The surface this binder covers, on a bacterial CENP-V/GFA domain-containing protein, consists of a short helix and the strand and loops beside it. The helix presents a leucine among polar neighbors, and the loops carry several arginines.

The target's sequence is: MSVTTAPFACTYDDGTTGALTEGLEGLNGKRVTQCALSRICGSCGRPLGRPIAFVGSGAEVARNAFHFPPLHLACAEQVVQQVATWQLVTTAGFEFVRPAKQDIDRRPTFEPNSLL

The starting design, a helical minibinder of 73 residues, is: NYFELEELRYLIRYFARKQEEGGISASEARNLLRVLQRKYRKLKREGELDEYDTEDVEVAVELLKRIIKIKEQ

Predicted structure:
Amino acid sequence: MSVTTAPFACTYDDGTTGALTEGLEGLNGKRVTQCALSRICGSCGRPLGRPIAFVGSGAEVARNAFHFPPLHLACAEQVVQQVATWQLVTTAGFEFVRPAKQDIDRRPTFEPNSLL
Amino acid sequence: NYFELEELRYLIRYFARKQEEGGISASEARNLLRVLQRKYRKLKREGELDEYDTEDVEVAVELLKRIIKIKEQ
């Protein structure tokens, strides 16, 4: 079987999936926006509760701004192991941020805003 | 049109906040859908929407229509 487990945020309308990589090349922007607006987990696609978890590089943790959408803690624990350099943080809430017109990185971010 | 764009972006954030607070009624969803679509059409006609504003509205409209369908069935 050649099937890989793909997070909801890496699935596409045509039934294909993107690989989960540090560069996030497989991340589907529409799914990310859906996660933000519907408050669903980027891995399993089911409604979020608390705590909310984010996964990302050390740089994303340091900036407190994540490209991968929010996750259930248990889902994040599985997802974080898929990319060796990723770290996991937890939060009670977040803000969804679109880039400014001058920003070179055109991808939105999620910014945790509640104490861990 | 800058004022209208800011109102559109506010409505998107408002929708996201209502989803966090436990969702939105069918009546509220209908009202929000009507206002979002009106502002979207105006701004699109004026060429004022970027790709991300367009995506946000398209996703929000799809979600609102689904909410209305589910809650009225």
């Amino acid at each position: 079987m050649s099937v890989t487990t793909a997070p909801f945020a890496c699935t596409y309308d045509d039934g294909t999936t993107g690989a989960l990589t540090e560069g996030l090349e497989g991340l589907n922007g529409k799914r990310v926006t859906q996660c933000a607006l519907s408050r669903i987990c980027g891995s399993c696609g089911r409604p979020l509760g608390r705590p909310i978890a984010f996964v990302g590089s050390g740089a994303e943790v340091a900036r407190n701004a994540f490209h991968f959408p929010p996750l259930h803690l248990a889902c994040a624990e599985q997802v974080v192991q898929q990319v060796a350099t990723w770290q996991l943080v937890t939060t009670a809430g977040f803000e969804f941020v679109r880039p400014a017109k001058q920003d070179i990185d055109r991808r939105p971010t999620f910014e945790p805003n509640s104490l861990l | 049109n800058y004022f209208e764009l800011e109102e559109l972006r506010y409505l998107i954030r408002y929708f996201a906040r209502k989803q966090e607070e436990g969702g939105i009624s069918a009546s509220e969803a209908r009202n929000l859908l009507r206002v979002l679509q009106r502002k979207y059409r105006k701004l699109k006609r004026e060429g004022e929407l970027d790709e991300y504003d367009t995506e946000d509205v398209e996703v929000a409209v799809e979600l609102l229509k689904r909410i209305i369908k589910i809650k009225e069935q």

All structures and changes in binding here are computed predictions, with nothing measured at the bench. Every swap is made in the binder, and each variant is built from and compared with the current lead, which at first is the starting design.

Val59Lys changes a valine on the binder's third helix that rests against the target's Thr33, Gln34 and Leu37. Would this variant bind better or worse than the current lead?

Worse, by prediction, and it cannot be placed reliably on the target. A long, charged side chain probably fits poorly where a compact, nonpolar one meets the target's helix.

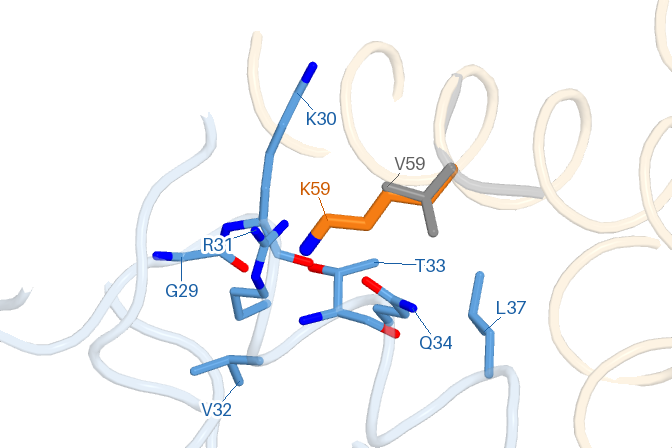
Val59Lys laid onto the earlier design's pose, with the old side chain in gray, the new one in orange, and target residues including Thr33, Gln34 and Leu37 in blue. Each close-up shows one of several predicted models, with close polar atoms joined by dashes; the text follows the consensus of the predictions, so the two can differ.

Asp56Met and Ala60Lys both fall on the third helix, where the aspartate forms a salt bridge with the target's Arg98 and the alanine grazes its Leu37. Would this variant hurt the binder's grip?

Yes, it is expected to weaken binding, and its position becomes uncertain. Removing an acid and adding a base near an arginine could be costly, but the two effects cannot be separated.

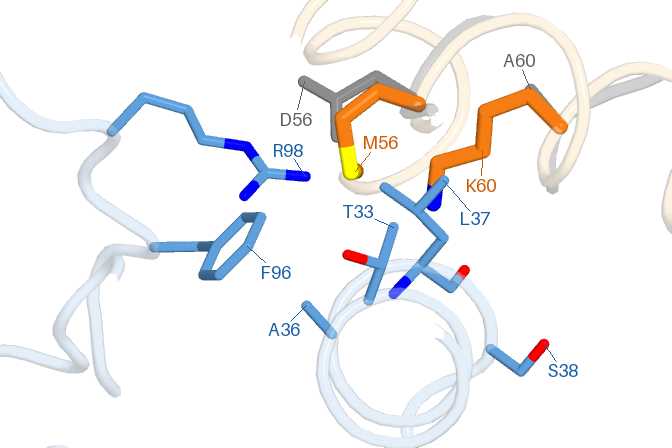
Asp56Met and Ala60Lys laid onto the earlier design's pose, near target residues Leu37, Phe96 and Arg98.

Phe15Asn replaces a first-helix residue with no consistent target contact, while Ala60Arg replaces the alanine at the edge of the target's Leu37. Does this pair make a better binder?

No, the prediction is a worse one, with no dependable arrangement of the complex. Both swaps bring polar groups near the target's leucine, which may prefer nonpolar company.

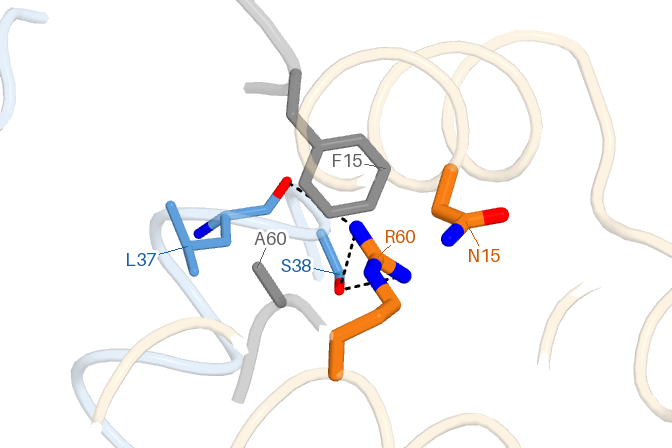
Phe15Asn and Ala60Arg with target residues Leu37 and Ser38.

Asp50Leu alters a binder loop residue that just brushes the target's Lys101, and Val59Phe alters the valine lying on the target's Thr33, Gln34 and Leu37. Is this variant a gain or a loss for binding?

Seemingly a loss, as computed, and no clear binding mode emerges. An aromatic ring may be too bulky for the valine's place, although the loop swap could also be responsible.

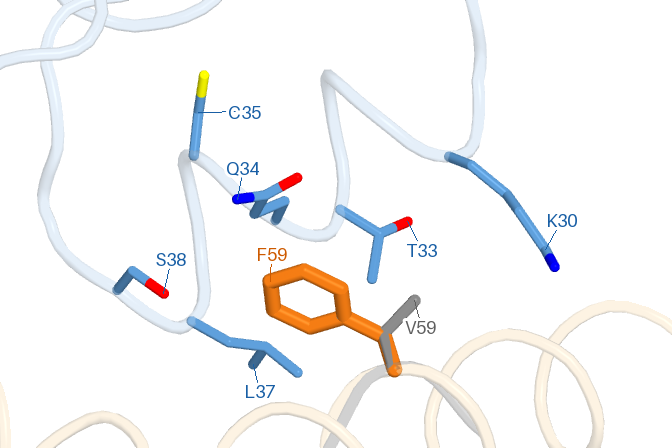
Val59Phe laid onto the earlier design's pose, beside target residues Thr33, Gln34 and Leu37.

Ile12Val and Gln19Met sit on the first helix. The isoleucine hardly reaches the target's Leu37, and the glutamine only skims its Leu37 and Ser38. Is binding preserved in this variant?

Preserved and greatly improved, the prediction says, so this becomes the current lead. The binder's Val12 now packs against the target's Leu37, and its Met19 covers both that leucine and the target's Ser38. The binder's Leu63 also meets the serine. A closer nonpolar fit around the target's helix is the likely reason, though neither swap can be credited alone.

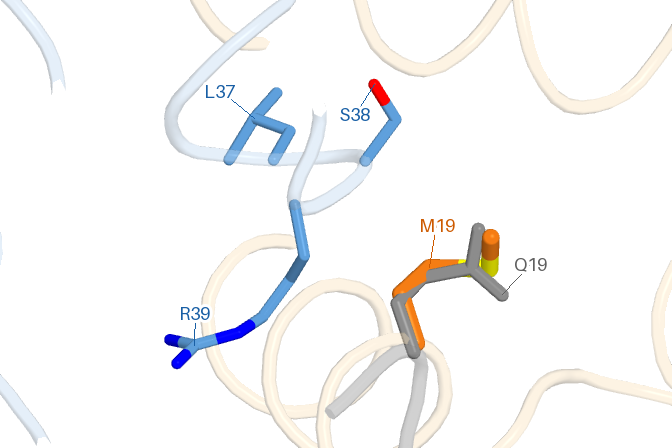
Gln19Met with target residues Leu37, Ser38 and Arg39.

Tyr52Met replaces a third-helix tyrosine that lies against the target's Arg98, Pro99 and Arg106 and hydrogen-bonds to the backbone of the last. Would this variant be preferred over the current lead?

No, the lead is predicted to bind far better, and the variant finds no convincing position. Methionine offers neither a flat ring nor a hydroxyl, and these target loops probably favor one or both.

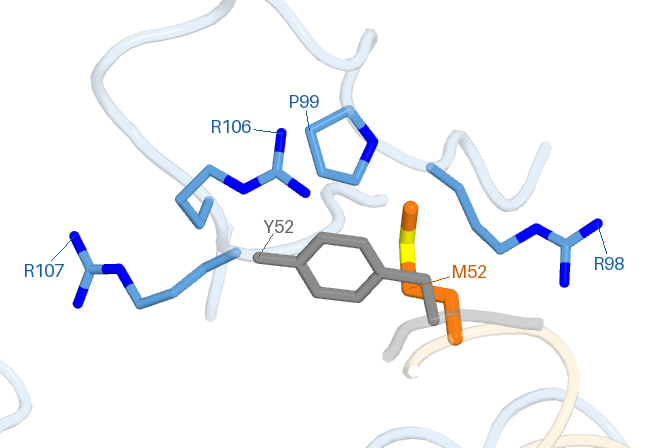
Tyr52Met with target residues Arg98, Pro99 and Arg106.

Glu20Ile changes a first-helix glutamate that leans on the target's Arg39. Would this variant bind better or worse than the current lead?

Worse, as modelled. The isoleucine still touches the arginine, so the contacts do not explain the drop. A branched, nonpolar side chain may be less comfortable on a helix beside a charged partner than a flexible, polar one.

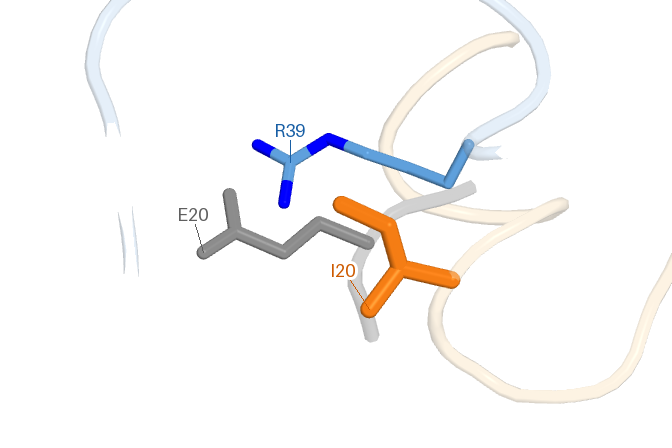
Glu20Ile with the target's Arg39.

Met19Arg replaces the methionine covering the target's Leu37 and Ser38, and Asp50Lys reverses the charge of the loop residue that brushes the target's Lys101. Would this variant hurt the binder's grip?

Yes, predicted binding weakens sharply, leaving no trustworthy picture of the complex. Both swaps add positive charge facing an already basic surface, and one gives up a nonpolar contact, so either could plausibly do the damage.

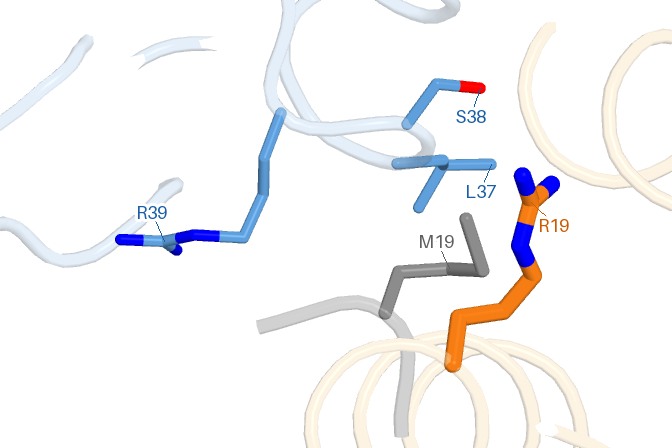
Met19Arg with target residues Leu37, Ser38 and Arg39.

Val59Leu and Glu62Ile lie a turn apart on the third helix. The valine sits on the target's Thr33, Gln34 and Leu37, and the glutamate forms a salt bridge with its Lys30. Do these swaps make a better binder?

No, a much worse one by prediction, and where it would sit is unclear. Isoleucine cannot keep the salt bridge, and leucine may crowd the valine's place, but their shares of the loss are unknown.

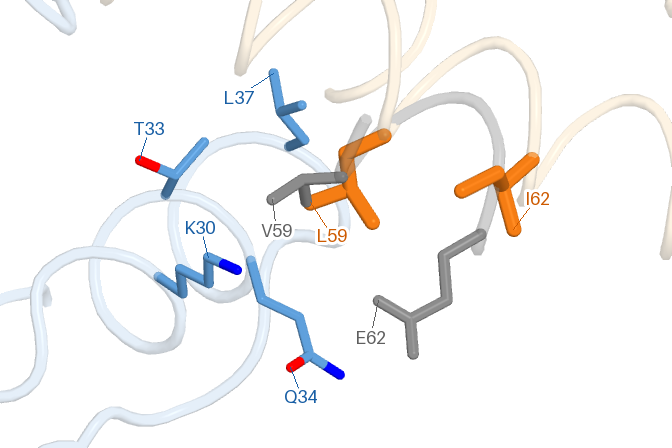
Val59Leu and Glu62Ile with target residues Lys30, Thr33, Gln34 and Leu37.

Glu55Met replaces a third-helix glutamate that touches the target's Thr33 and hydrogen-bonds to it. Would you call this variant a gain or a loss for binding?

Seemingly a large gain, as computed, and it becomes the current lead. The hydrogen bond is gone, but the methionine lies against both Lys30 and Thr33 of the target. Lysine and threonine have nonpolar carbons as well as polar groups, and covering those may be worth more than a hydrogen bond that water can replace.

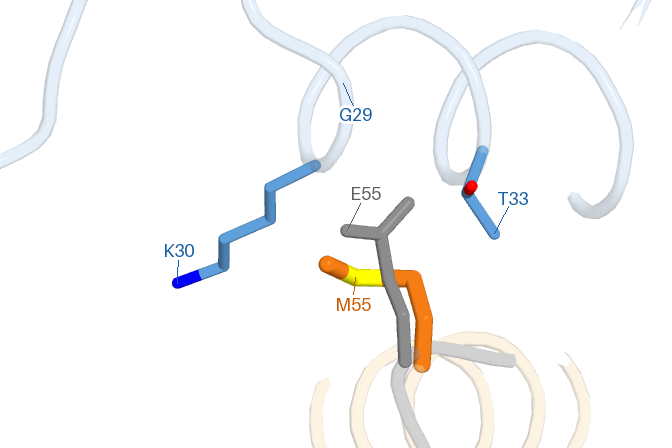
Glu55Met with target residues Gly29, Lys30 and Thr33.

Val12Arg changes the first-helix valine that presses on the target's Leu37. Is binding preserved in this variant?

No, it is predicted to fall steeply, and the binder has no well-defined placement. Arginine is probably too long and too polar for this spot, and the target's nearby Arg98 may repel it.

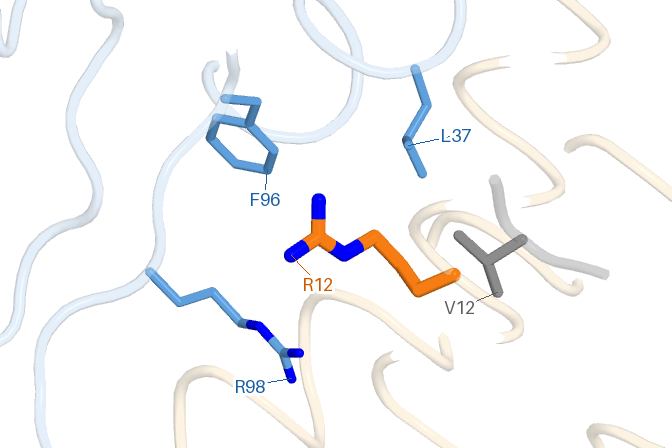
Val12Arg with target residues Leu37, Phe96 and Arg98.

Glu20Ile now appears in the lead carrying Met55, where the glutamate both packs against the target's Arg39 and forms a salt bridge with it. Would this variant be preferred for engaging the target?

No, the current lead is expected to bind far better. Isoleucine stays in contact with the arginine, without the salt bridge. Meanwhile the binder's Phe15, which in this lead rests on the target's Leu37, loses that contact, and the binder's Met19 leaves the target's Ser38. The cost may lie more in disturbed packing along the first helix than in the missing charge.

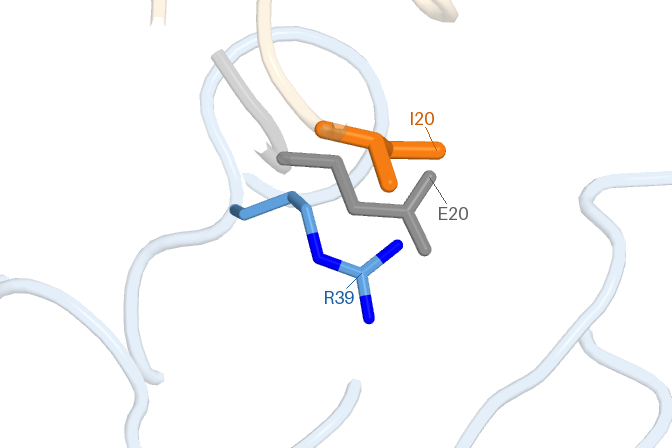
Glu20Ile beside the target's Arg39.

Asp56Glu lengthens, by one carbon, the third-helix acid that pairs with the target's Arg98. Would this variant bind better or worse than the current lead?

Better, by prediction, and it takes over as the lead. The glutamate keeps the salt bridge, and the binder's Asp50 and Asp53 now pair with the same arginine. In exchange, the binder's Arg9 comes close to that positive charge, and its Tyr52 loses a hydrogen bond to the target's Arg106, though one to that residue's backbone is still modelled. The extra reach seems to let the acids gather around the target's Arg98.

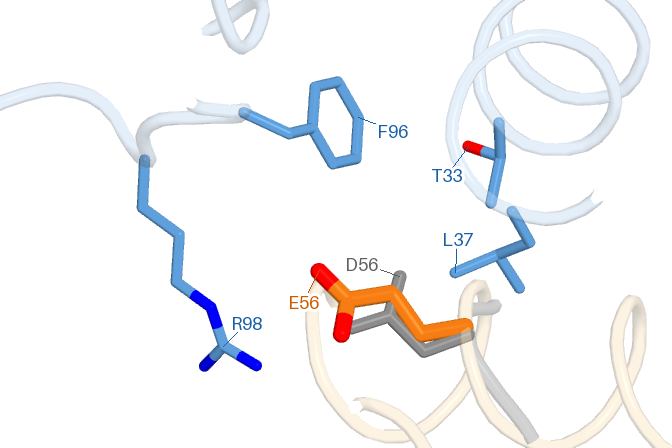
Asp56Glu with target residues Thr33, Leu37, Phe96 and Arg98.

Ala16Arg replaces a first-helix alanine that sits against the target's Leu37. Would this variant hurt the binder's grip?

No, predicted binding holds about steady, and the current lead stays. The arginine keeps the leucine contact and hydrogen-bonds to the backbone of the target's Phe94, but the binder's Val12 comes off the leucine. The gain and the loss may roughly cancel.

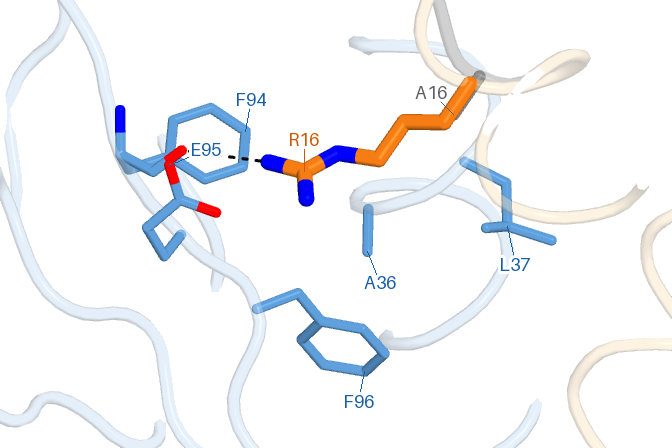
Ala16Arg with target residues Leu37, Phe94 and Phe96.

Met19Gly changes the methionine resting on the target's Ser38, and Val59Leu changes the valine on its Thr33, Gln34 and Leu37. Does this pair make a better binder?

No, a far worse one as modelled, with no reliable fit to the target. Glycine removes the side chain and tends to loosen a helix. Leucine at binder position 59 has now featured in two large losses, which is suggestive, but it has a partner swap in both.

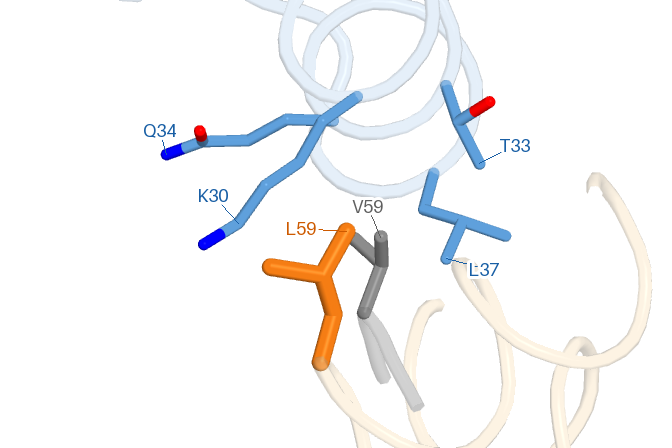
Val59Leu with target residues Lys30, Thr33, Gln34 and Leu37.

Asp53Leu replaces one of the third-helix acids paired with the target's Arg98. Is this variant a gain or a loss for binding?

Seemingly a loss, in the prediction. The leucine only grazes the arginine, although the binder's Tyr52 gains a hydrogen bond to the target's Arg106. The salt bridge appears to matter even with other acids close by.

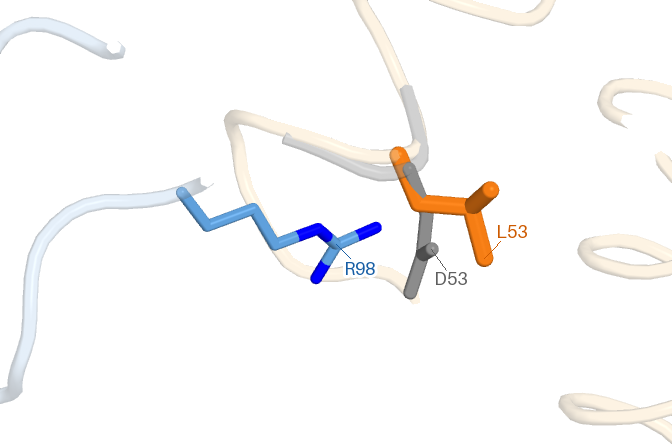
Asp53Leu with the target's Arg98.

Glu20Lys reverses the charge of the first-helix glutamate, which in the current lead lies along the target's Arg39. Is binding preserved in this variant?

Yes, predicted binding is essentially preserved, and the lead is unchanged. Lysine packs against the arginine despite their like charges. Set beside the isoleucine results, this suggests that a long, flexible, polar side chain matters more here than the sign of its charge.

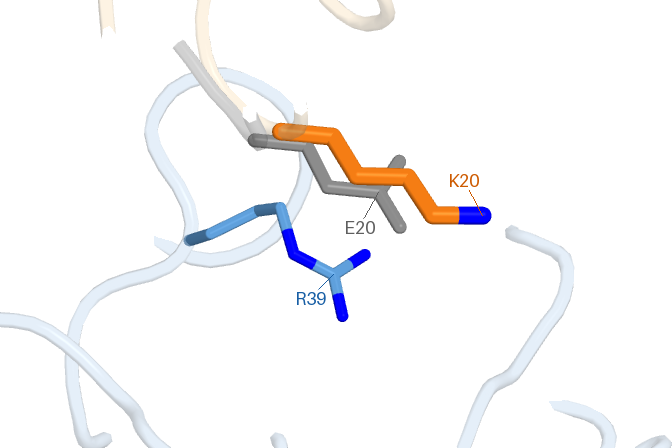
Glu20Lys with the target's Arg39.

Ala16Pro changes the first-helix alanine that touches the target's Leu37. Would this variant be preferred over the current lead?

No, the lead is computed to bind better. Proline keeps the leucine contact, but the binder's Met19 parts from the target's Ser38. The binder's Arg13 gains a hydrogen bond to the backbone of the target's Phe96 while approaching the like charge of the target's Arg98. Proline cannot donate a backbone hydrogen bond, so it probably distorts the helix and shifts its neighbors.

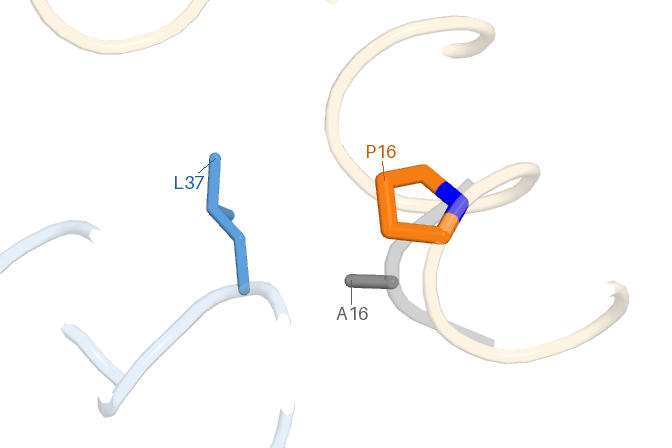
Ala16Pro with the target's Leu37.

Phe15His exchanges the first-helix ring that rests on the target's Leu37. Would this variant bind better or worse than the current lead?

Far worse, by prediction. Histidine still touches the leucine and even hydrogen-bonds to its backbone. However, the binder's Met19 loses the target's Ser38, and the binder's Arg13 moves near the target's Arg98. A smaller, more polar ring likely covers the leucine less well, and the new bond does not appear to compensate.

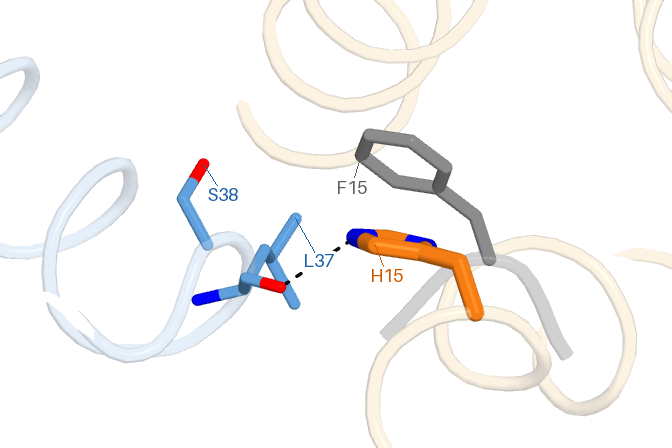
Phe15His with target residues Leu37 and Ser38.

The best design overall carries Ile12Val, Gln19Met, Glu55Met and Asp56Glu. It is predicted to bind far better than the starting design, and its interface is modelled with confidence.

Its sequence is: NYFELEELRYLVRYFARKMEEGGISASEARNLLRVLQRKYRKLKREGELDEYDTMEVEVAVELLKRIIKIKEQ

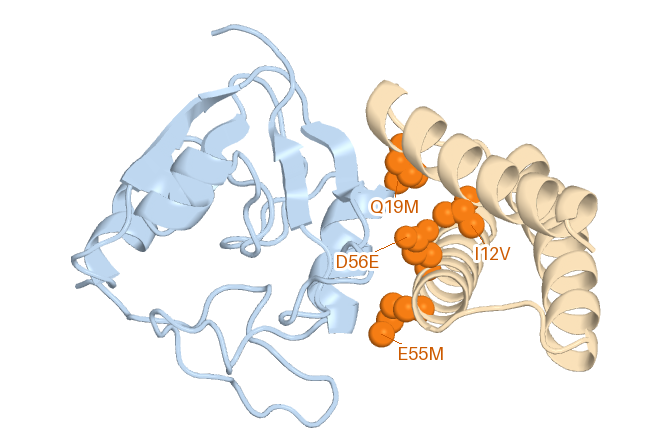
The whole final complex, with the target in pale blue, the binder in pale orange, and the side chains that differ from the start as orange spheres.

The predictions favor a binder that covers the target's helix with well-fitted nonpolar side chains. The binder's Val12, Phe15, Ala16 and Val59 surround the target's Leu37. Its Met19, Met55 and Leu63 extend that cover to the target's Ser38, to Gly29, Lys30 and Thr33, and to Gln34, respectively. Around this patch, the predictions favor acids at binder positions 50, 53 and 56 facing the target's Arg98, with glutamate preferred at 56, and a tyrosine at 52 against the target's loops. The binder's Glu62 pairs with the target's Lys30, though neither it nor the binder's Asp50 is tested alone.

The predictions disfavor positive charge at binder positions 12 and 59, histidine at 15, proline at 16, isoleucine at 20, and giving up the tyrosine at 52 or the acid at 53. Larger nonpolar residues at 59 and replacements for the methionine at 19 also look risky, on the evidence of paired swaps only. Arginine at 16 and lysine at 20 are tolerated, but bring no predicted gain.